Side-chain choices for a minibinder against an archaeal nuclease domain

An exposed β-strand poses two chemical problems at once: its backbone needs hydrogen-bond partners, while the nonpolar side chains around it need shelter from water. Such a site lies on the target here, the Phage-Barnase-EndoU-ColicinE5/D-RelE like nuclease 3 domain-containing protein from Euryarchaeota.

Target sequence: MAGYYSEVLETLEDPDAIYEGGSGELLAAKEIQTDKYIVVVYKEISEKDGFVITAFLSSRRKQLERRRMVWPQQK

Starting minibinder, 92 residues: SMSIKEAIKEIAELSIKVLKEILKEIEAKELILIYHVWEGGKEVIVEFELDKKANLLNERKEISDEKLKEEIIKLIEKLYKENIKIIKKLIN

A model of the two together, with the target as the first chain:
Amino acid sequence: MAGYYSEVLETLEDPDAIYEGGSGELLAAKEIQTDKYIVVVYKEISEKDGFVITAFLSSRRKQLERRRMVWPQQK
Amino acid sequence: SMSIKEAIKEIAELSIKVLKEILKEIEAKELILIYHVWEGGKEVIVEFELDKKANLLNERKEISDEKLKEEIIKLIEKLYKENIKIIKKLIN
């Protein structure tokens, strides 16, 4: 039975955007279906090591856009 | 470097802290409690999918280290049980 395992991994590997969290965590966001966004909250220990803290599904990307976008970089 | 067990314990603590902050600002349709660590070629992924009232919808486990698999699952299940009580109070 499918959970969101694949979507979590895909979001970490190929996000639409990455935002800052409040305490040094990062929020990677990806639209996985029309008006359905997965947000993966994670932390990097090094370039090779890290962990996911939590994830959630949202229908509202606008709430994330209030945060500072750290990727992609804006010109 | 941090051991896998230490990372799992940190995830459990940070999950509650981060969820308290996020749920003030963002309306979530589902929550995913996940214990996902990658370190030194080892990977642990245990996922609990929750509805917006924190009822369990689904779970999945993928652990690459067969030697530690049972011990890691036992630790995660204990921490999940503790965390879900807190999350249900936050949401409900």

All structures and binding effects described here are computed predictions, and none is an experimental measurement. Each variant is made from, and compared with, the best design so far, called the baseline. Replacements always refer to binder residues.

1. Lys17→Gln with Ile32→Leu is predicted to diminish binding. In the starting binder, Lys17 on helix 1 grazes target Ser23, while Ile32 on strand 1 rests against target Tyr4 and Ala55. The variant cannot be placed reliably on the target, so contacts cannot explain the loss. The start remains the baseline.

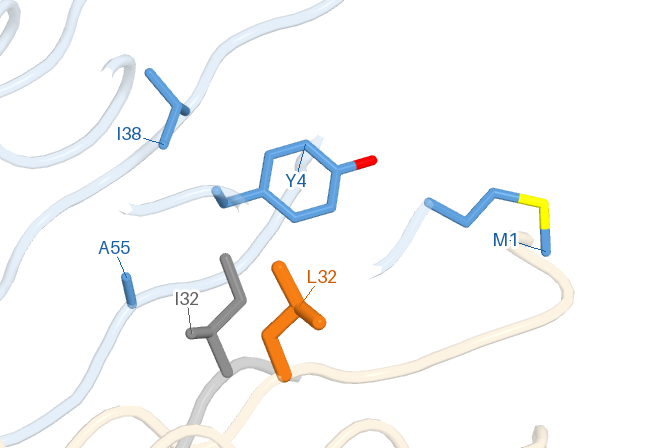
Ile32→Leu, with the old side chain in gray, the new in orange, and target Met1, Tyr4, Ile38 and Ala55 in blue. Throughout, dashed lines are the polar contacts of just the one model drawn; the text goes by what most predictions agree on, which may be fewer bonds.

2. Leu14→His with Ile32→Leu leaves predicted affinity about the same. On helix 1, His14 gives up target Phe51 but meets target Lys43 and hydrogen-bonds to target Glu25, perhaps trading nonpolar burial for a polar bond. Binder Leu32 preserves the isoleucine's contacts. Neither replacement is kept.

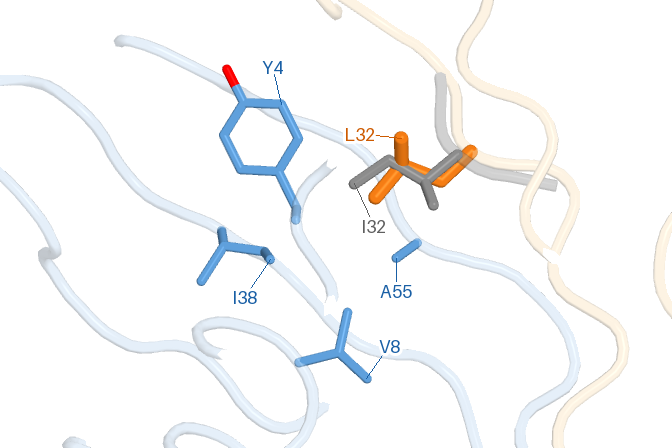
Ile32→Leu beside target Tyr4, Val8, Ile38 and Ala55.

3. Ala28→Ile with Ile45→Tyr is predicted to boost binding. Binder loop residue 28 still lies against target Phe56, and residue 45 on strand 2 against target Tyr5, which gains a hydrogen bond from binder Glu43. Larger side chains may cover these aromatic rings better, though the credit cannot be divided. Both enter the baseline.

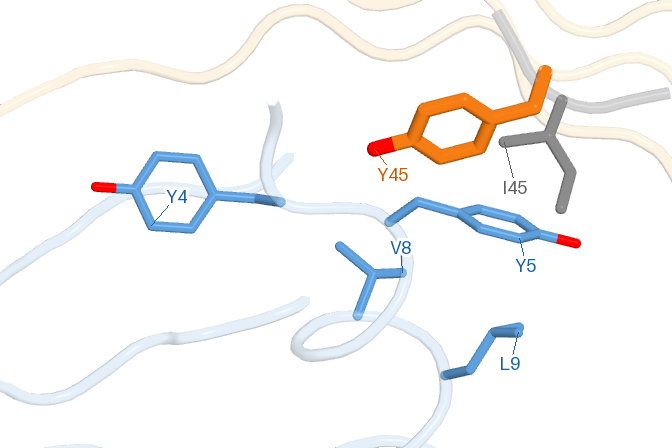
Ile45→Tyr with target Tyr4, Tyr5, Val8 and Leu9.

4. With Glu39→Gln and Asn58→His, the modelled interaction gets stronger. Gln39 on strand 1 stays against target Asp49, plausibly sparing it a repulsive negative neighbour. On strand 3, the histidine ring settles against target Ala2, which asparagine only brushes. Either could be responsible, and both are carried forward.

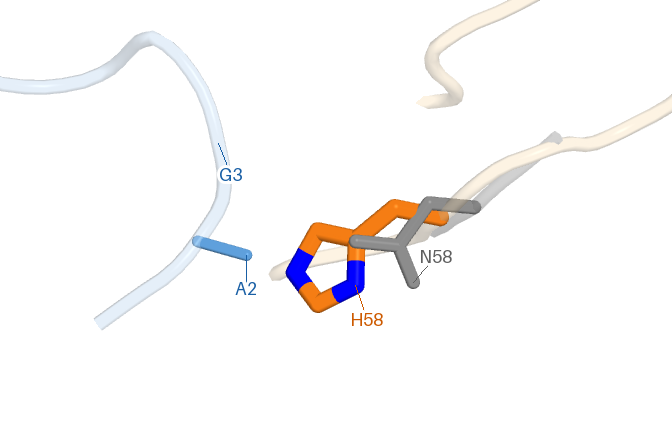
Asn58→His near target Ala2 and Gly3.

5. The variant combining Glu10→Ile and Leu31→Phe is inferior by the score. Binder residue 10 on helix 1 touches target Phe51 either way. On strand 1, Leu31 skims target Thr54, Ala55 and Phe56, whereas phenylalanine skims only Ala55. The added hydrophobicity buys no evident packing, but the contacts do not clearly explain the decline. Both are dropped.

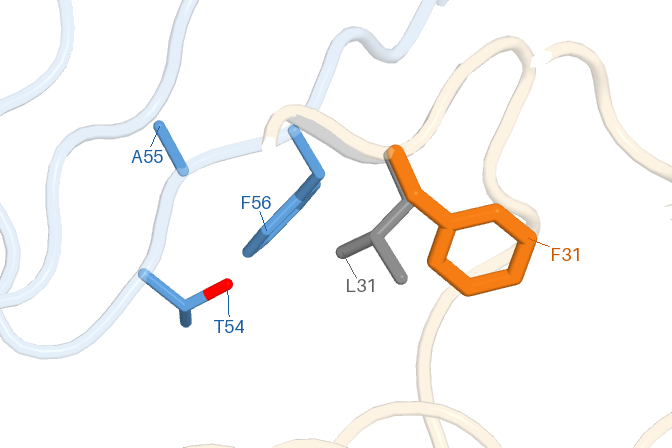
Leu31→Phe alongside target Thr54, Ala55 and Phe56.

6. After Glu25→Asp and Lys29→Tyr, predicted affinity is far lower. In the baseline, binder Glu25 on helix 1 forms a salt bridge with target Arg67, and binder Lys29 pairs its backbone with target Leu57. The shorter aspartate might fall short of the arginine, but no dependable bound structure emerges to test this. The baseline stands.

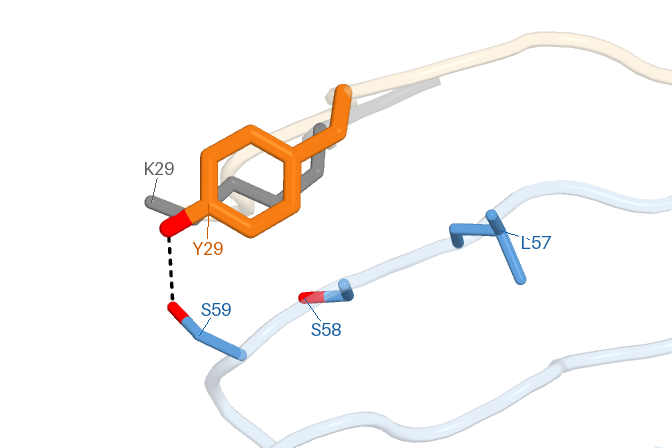
Lys29→Tyr with target Leu57, Ser58 and Ser59.

7. Leu14→Phe with Glu30→Tyr is predicted to diminish binding greatly. Binder Phe14 retains target Ile53 but leaves target Phe51 for the target's polar Ser23, Glu25 and Lys43, probably poor company for a large nonpolar ring. Tyr30 on strand 1 maintains the contacts with target Leu57, yet may share the blame. Neither is retained.

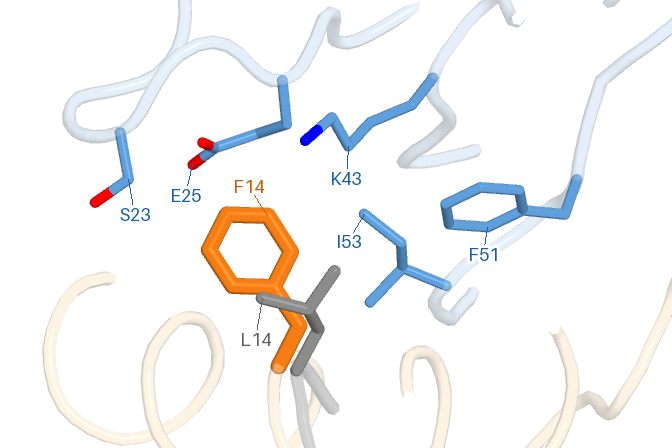
Leu14→Phe among target Ser23, Glu25, Lys43, Phe51 and Ile53.

8. With Ile34→Thr alone, predicted affinity is higher. The isoleucine on strand 1 leans on target Val8 and Val52, while threonine only grazes target Val52, Ile53 and Thr54. Meanwhile, binder Ile32 gains contact with target Ile38 and Phe56, suggesting that a smaller side chain lets the strand seat better nearby. Thr34 joins the baseline.

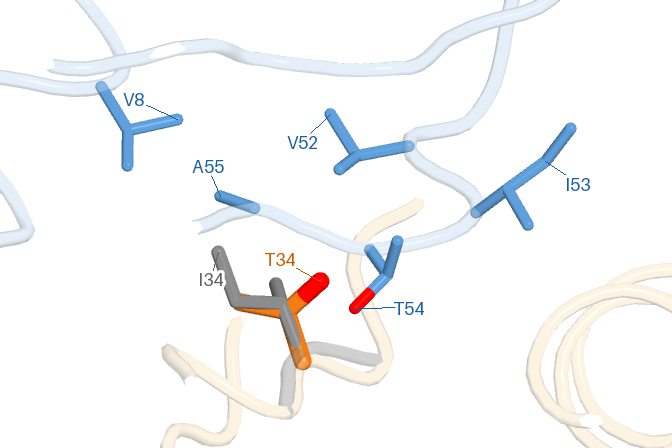
Ile34→Thr beside target Val8, Val52, Ile53, Thr54 and Ala55.

9. His36→Val leaves the modelled interaction essentially unchanged. Both residues, on strand 1, touch target Val52 and hydrogen-bond to it through the main chain. That bond needs no particular side chain, which may explain the tolerance. The baseline keeps histidine.

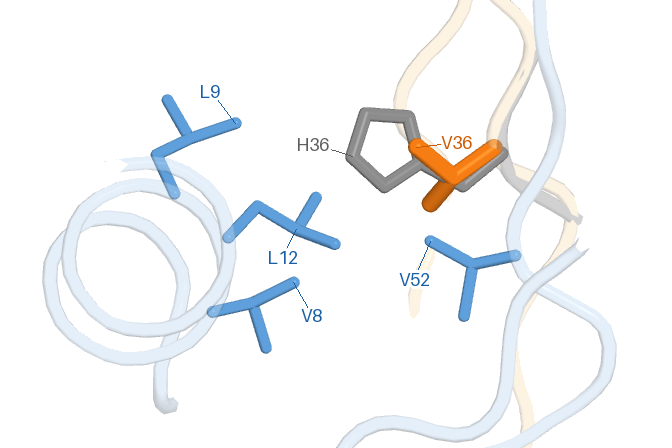
His36→Val facing target Val8, Leu9, Leu12 and Val52.

10. Ile32→Leu with Leu33→Tyr is about level with the baseline by the score. Binder Leu32 loses target Phe56 but holds the other contacts, including the backbone bond to target Ala55. Binder residue 33 goes from marginal contact to nothing steady, so it probably contributes little. Neither is adopted.

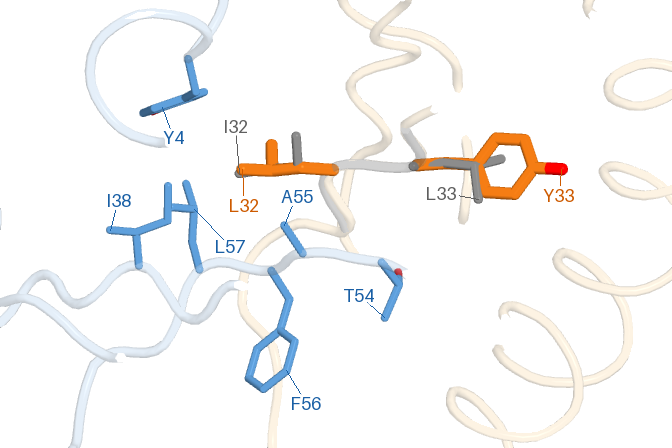
Ile32→Leu and Leu33→Tyr with target Tyr4, Ile38, Thr54, Ala55, Phe56 and Leu57.

11. For His36→Phe with Glu62→Asn, predicted affinity hardly moves. Binder Phe36 adds nonpolar contacts with target Val8 and Leu9, while residue 62 on strand 3 largely withdraws from target Tyr5. A gain and a loss might cancel, or both might be unimportant. The baseline is unchanged.

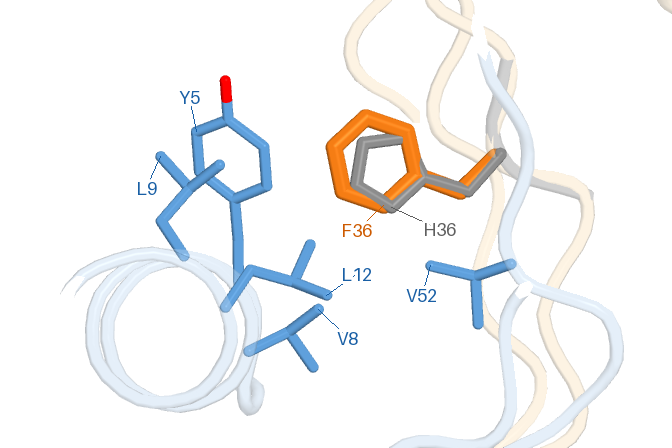
His36→Phe near target Tyr5, Val8, Leu9, Leu12 and Val52.

12. With Ile28→Lys and His58→Arg, the modelled interaction gets much weaker. In the baseline these positions cover target Phe56 and Ala2, respectively. Long, charged side chains may suit such nonpolar partners badly, although the variant's placement is too uncertain to confirm this. Both are discarded.

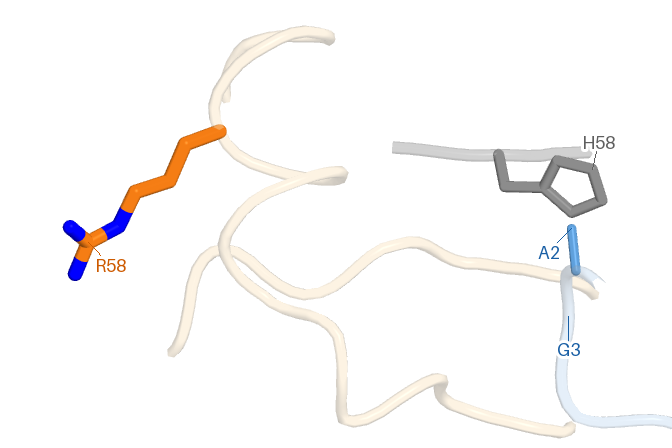
His58→Arg near target Ala2 and Gly3, with the variant laid onto the earlier design's pose.

13. Lys29→Asp with His36→Phe is predicted to leave binding much as it is. Binder Asp29 preserves the pairing with target Leu57 and adds a hydrogen bond to the backbone of target Ser59. Binder Phe36 again reaches target Val8 and Leu9. Extra contacts evidently need not bring a net benefit, and neither replacement is kept.

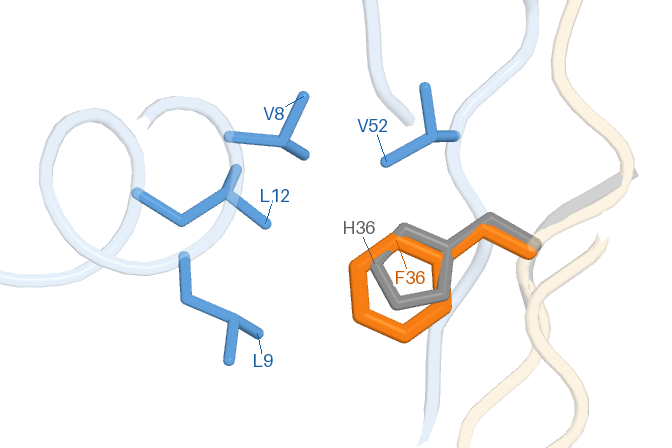
His36→Phe with target Val8, Leu9, Leu12 and Val52.

14. Trp38→Tyr with Glu47→Arg is far inferior by the score. In the baseline, Trp38 on strand 1 spreads across target Leu12 and Asp49 through Val52, while Glu47 on strand 2 hydrogen-bonds to the backbone of target Tyr4. Tyrosine offers less surface, and arginine cannot accept hydrogen bonds as a carboxylate does. Either could matter, but the variant yields no trustworthy complex and is set aside.

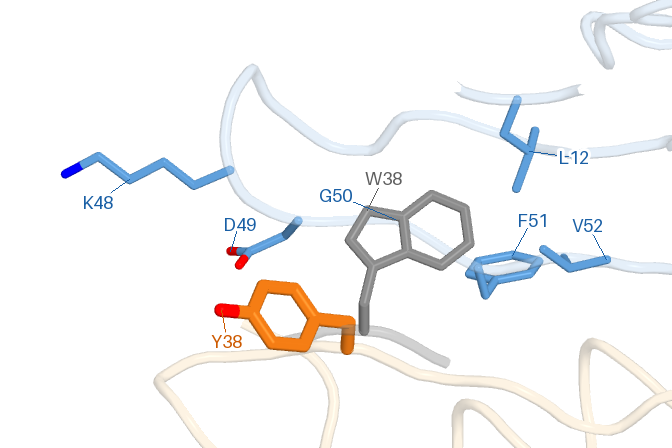
Trp38→Tyr among target Leu12, Lys48, Asp49, Gly50, Phe51 and Val52.

15. Ile26→Leu lowers predicted affinity. This loop position still touches target Phe56 and Gln63 and adds target Leu64, but neighbouring binder Glu27 loses its backbone hydrogen bond to that glutamine. Moving the side chain's branch point may shift the loop unfavourably. Isoleucine stays.

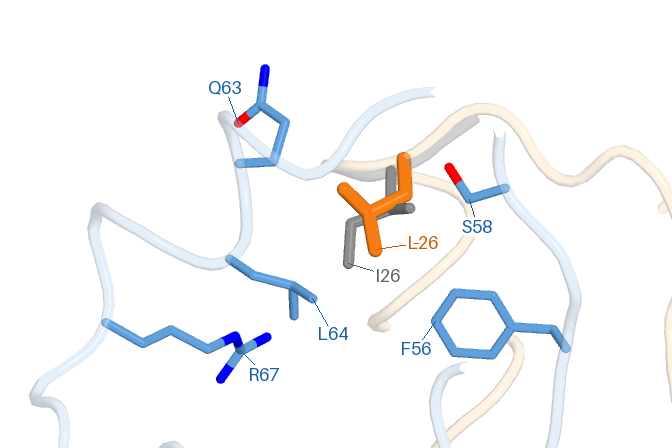
Ile26→Leu beside target Phe56, Ser58, Gln63, Leu64 and Arg67.

16. Leu33→Val makes no appreciable difference to predicted binding. Leucine's glancing contacts with target Thr54 and Ala55 disappear, and binder Ile32 loses target Ile38 and Phe56. Those are the contacts gained in variant 8, so they may not fully explain that improvement. Leucine is retained.

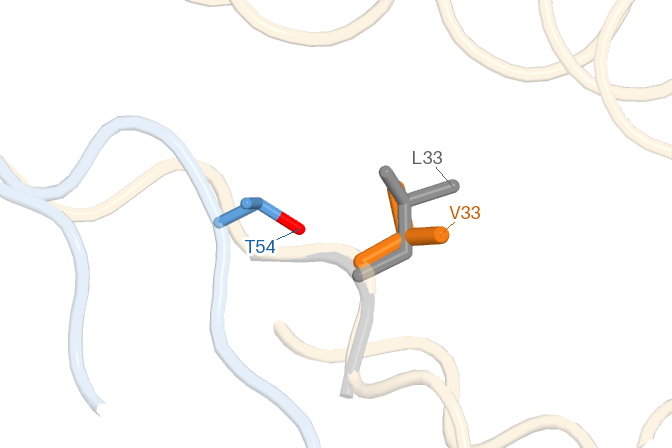
Leu33→Val next to target Thr54.

17. With Lys17→Thr, the modelled interaction is about as strong as before. Lysine only brushes target Ser23 and threonine finds no lasting partner, suggesting that this helix position is peripheral. The baseline keeps lysine.

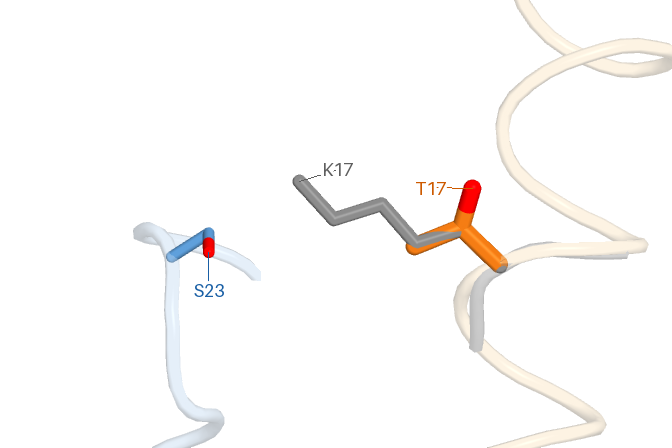
Lys17→Thr near target Ser23.

18. Ile32→Phe is predicted to diminish binding sharply. The ring retains target Tyr4, Ala55, Phe56 and Leu57 but loses target Ile38. Binder Lys29, Tyr45 and Glu47 also lose packing against target Ser58, Val8 and Tyr4, respectively. Since leucine is tolerated in variants 2 and 10, the likely problem is aromatic bulk displacing the surrounding sheet. The replacement is rejected.

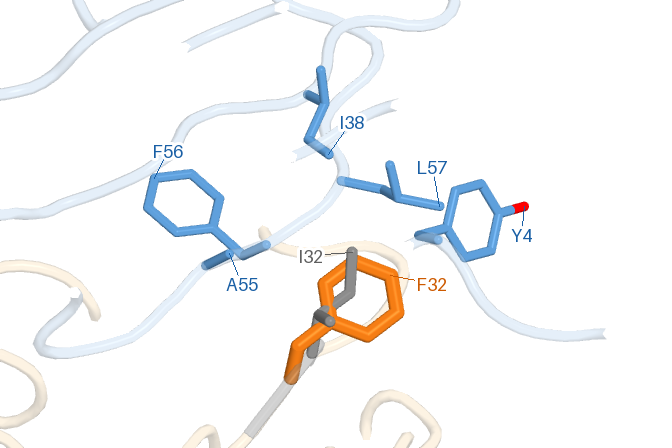
Ile32→Phe amid target Tyr4, Ile38, Ala55, Phe56 and Leu57.

The best design overall is variant 8, which carries Ala28→Ile, Ile34→Thr, Glu39→Gln, Ile45→Tyr and Asn58→His. It is far superior to the start by the score, and its interface is predicted with confidence.

Final sequence: SMSIKEAIKEIAELSIKVLKEILKEIEIKELILTYHVWQGGKEVYVEFELDKKANLLHERKEISDEKLKEEIIKLIEKLYKENIKIIKKLIN

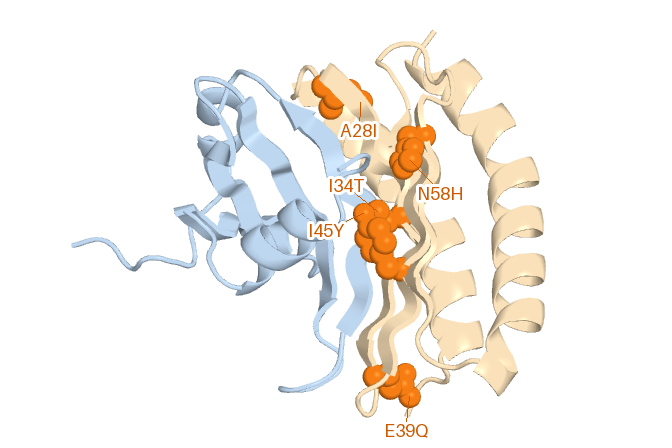
The whole final complex, with the target in pale blue, the binder in pale orange, and side chains that differ from the start as orange spheres.

For this target, the predictions favor a binder strand whose backbone pairs with target Gly50, Val52, Ala55 and Leu57. Along that binder strand, they favor a medium-sized aliphatic residue at 32, threonine over isoleucine at 34 and, less certainly, broad tryptophan at 38 and neutral glutamine at 39. Binder positions 33 and 36 accept varied side chains.

Around the strand, the favored binder covers target Phe51 and Ile53 with its Ile11 and Leu14, and target Phe56 with isoleucines at 22, 26 and 28. It sets the rings of Tyr45 and His58 against the target's N-terminal segment, and offers Glu25 to target Arg67 and Glu47 to the backbone of target Tyr4. Most of these preferences rest on contacts or paired replacements. The clearest things to avoid in the binder are phenylalanine at 32 and leucine at 26. Paired variants also caution against phenylalanine at 14, positive charge at 28, 47 or 58, and smaller side chains at 25 or 38.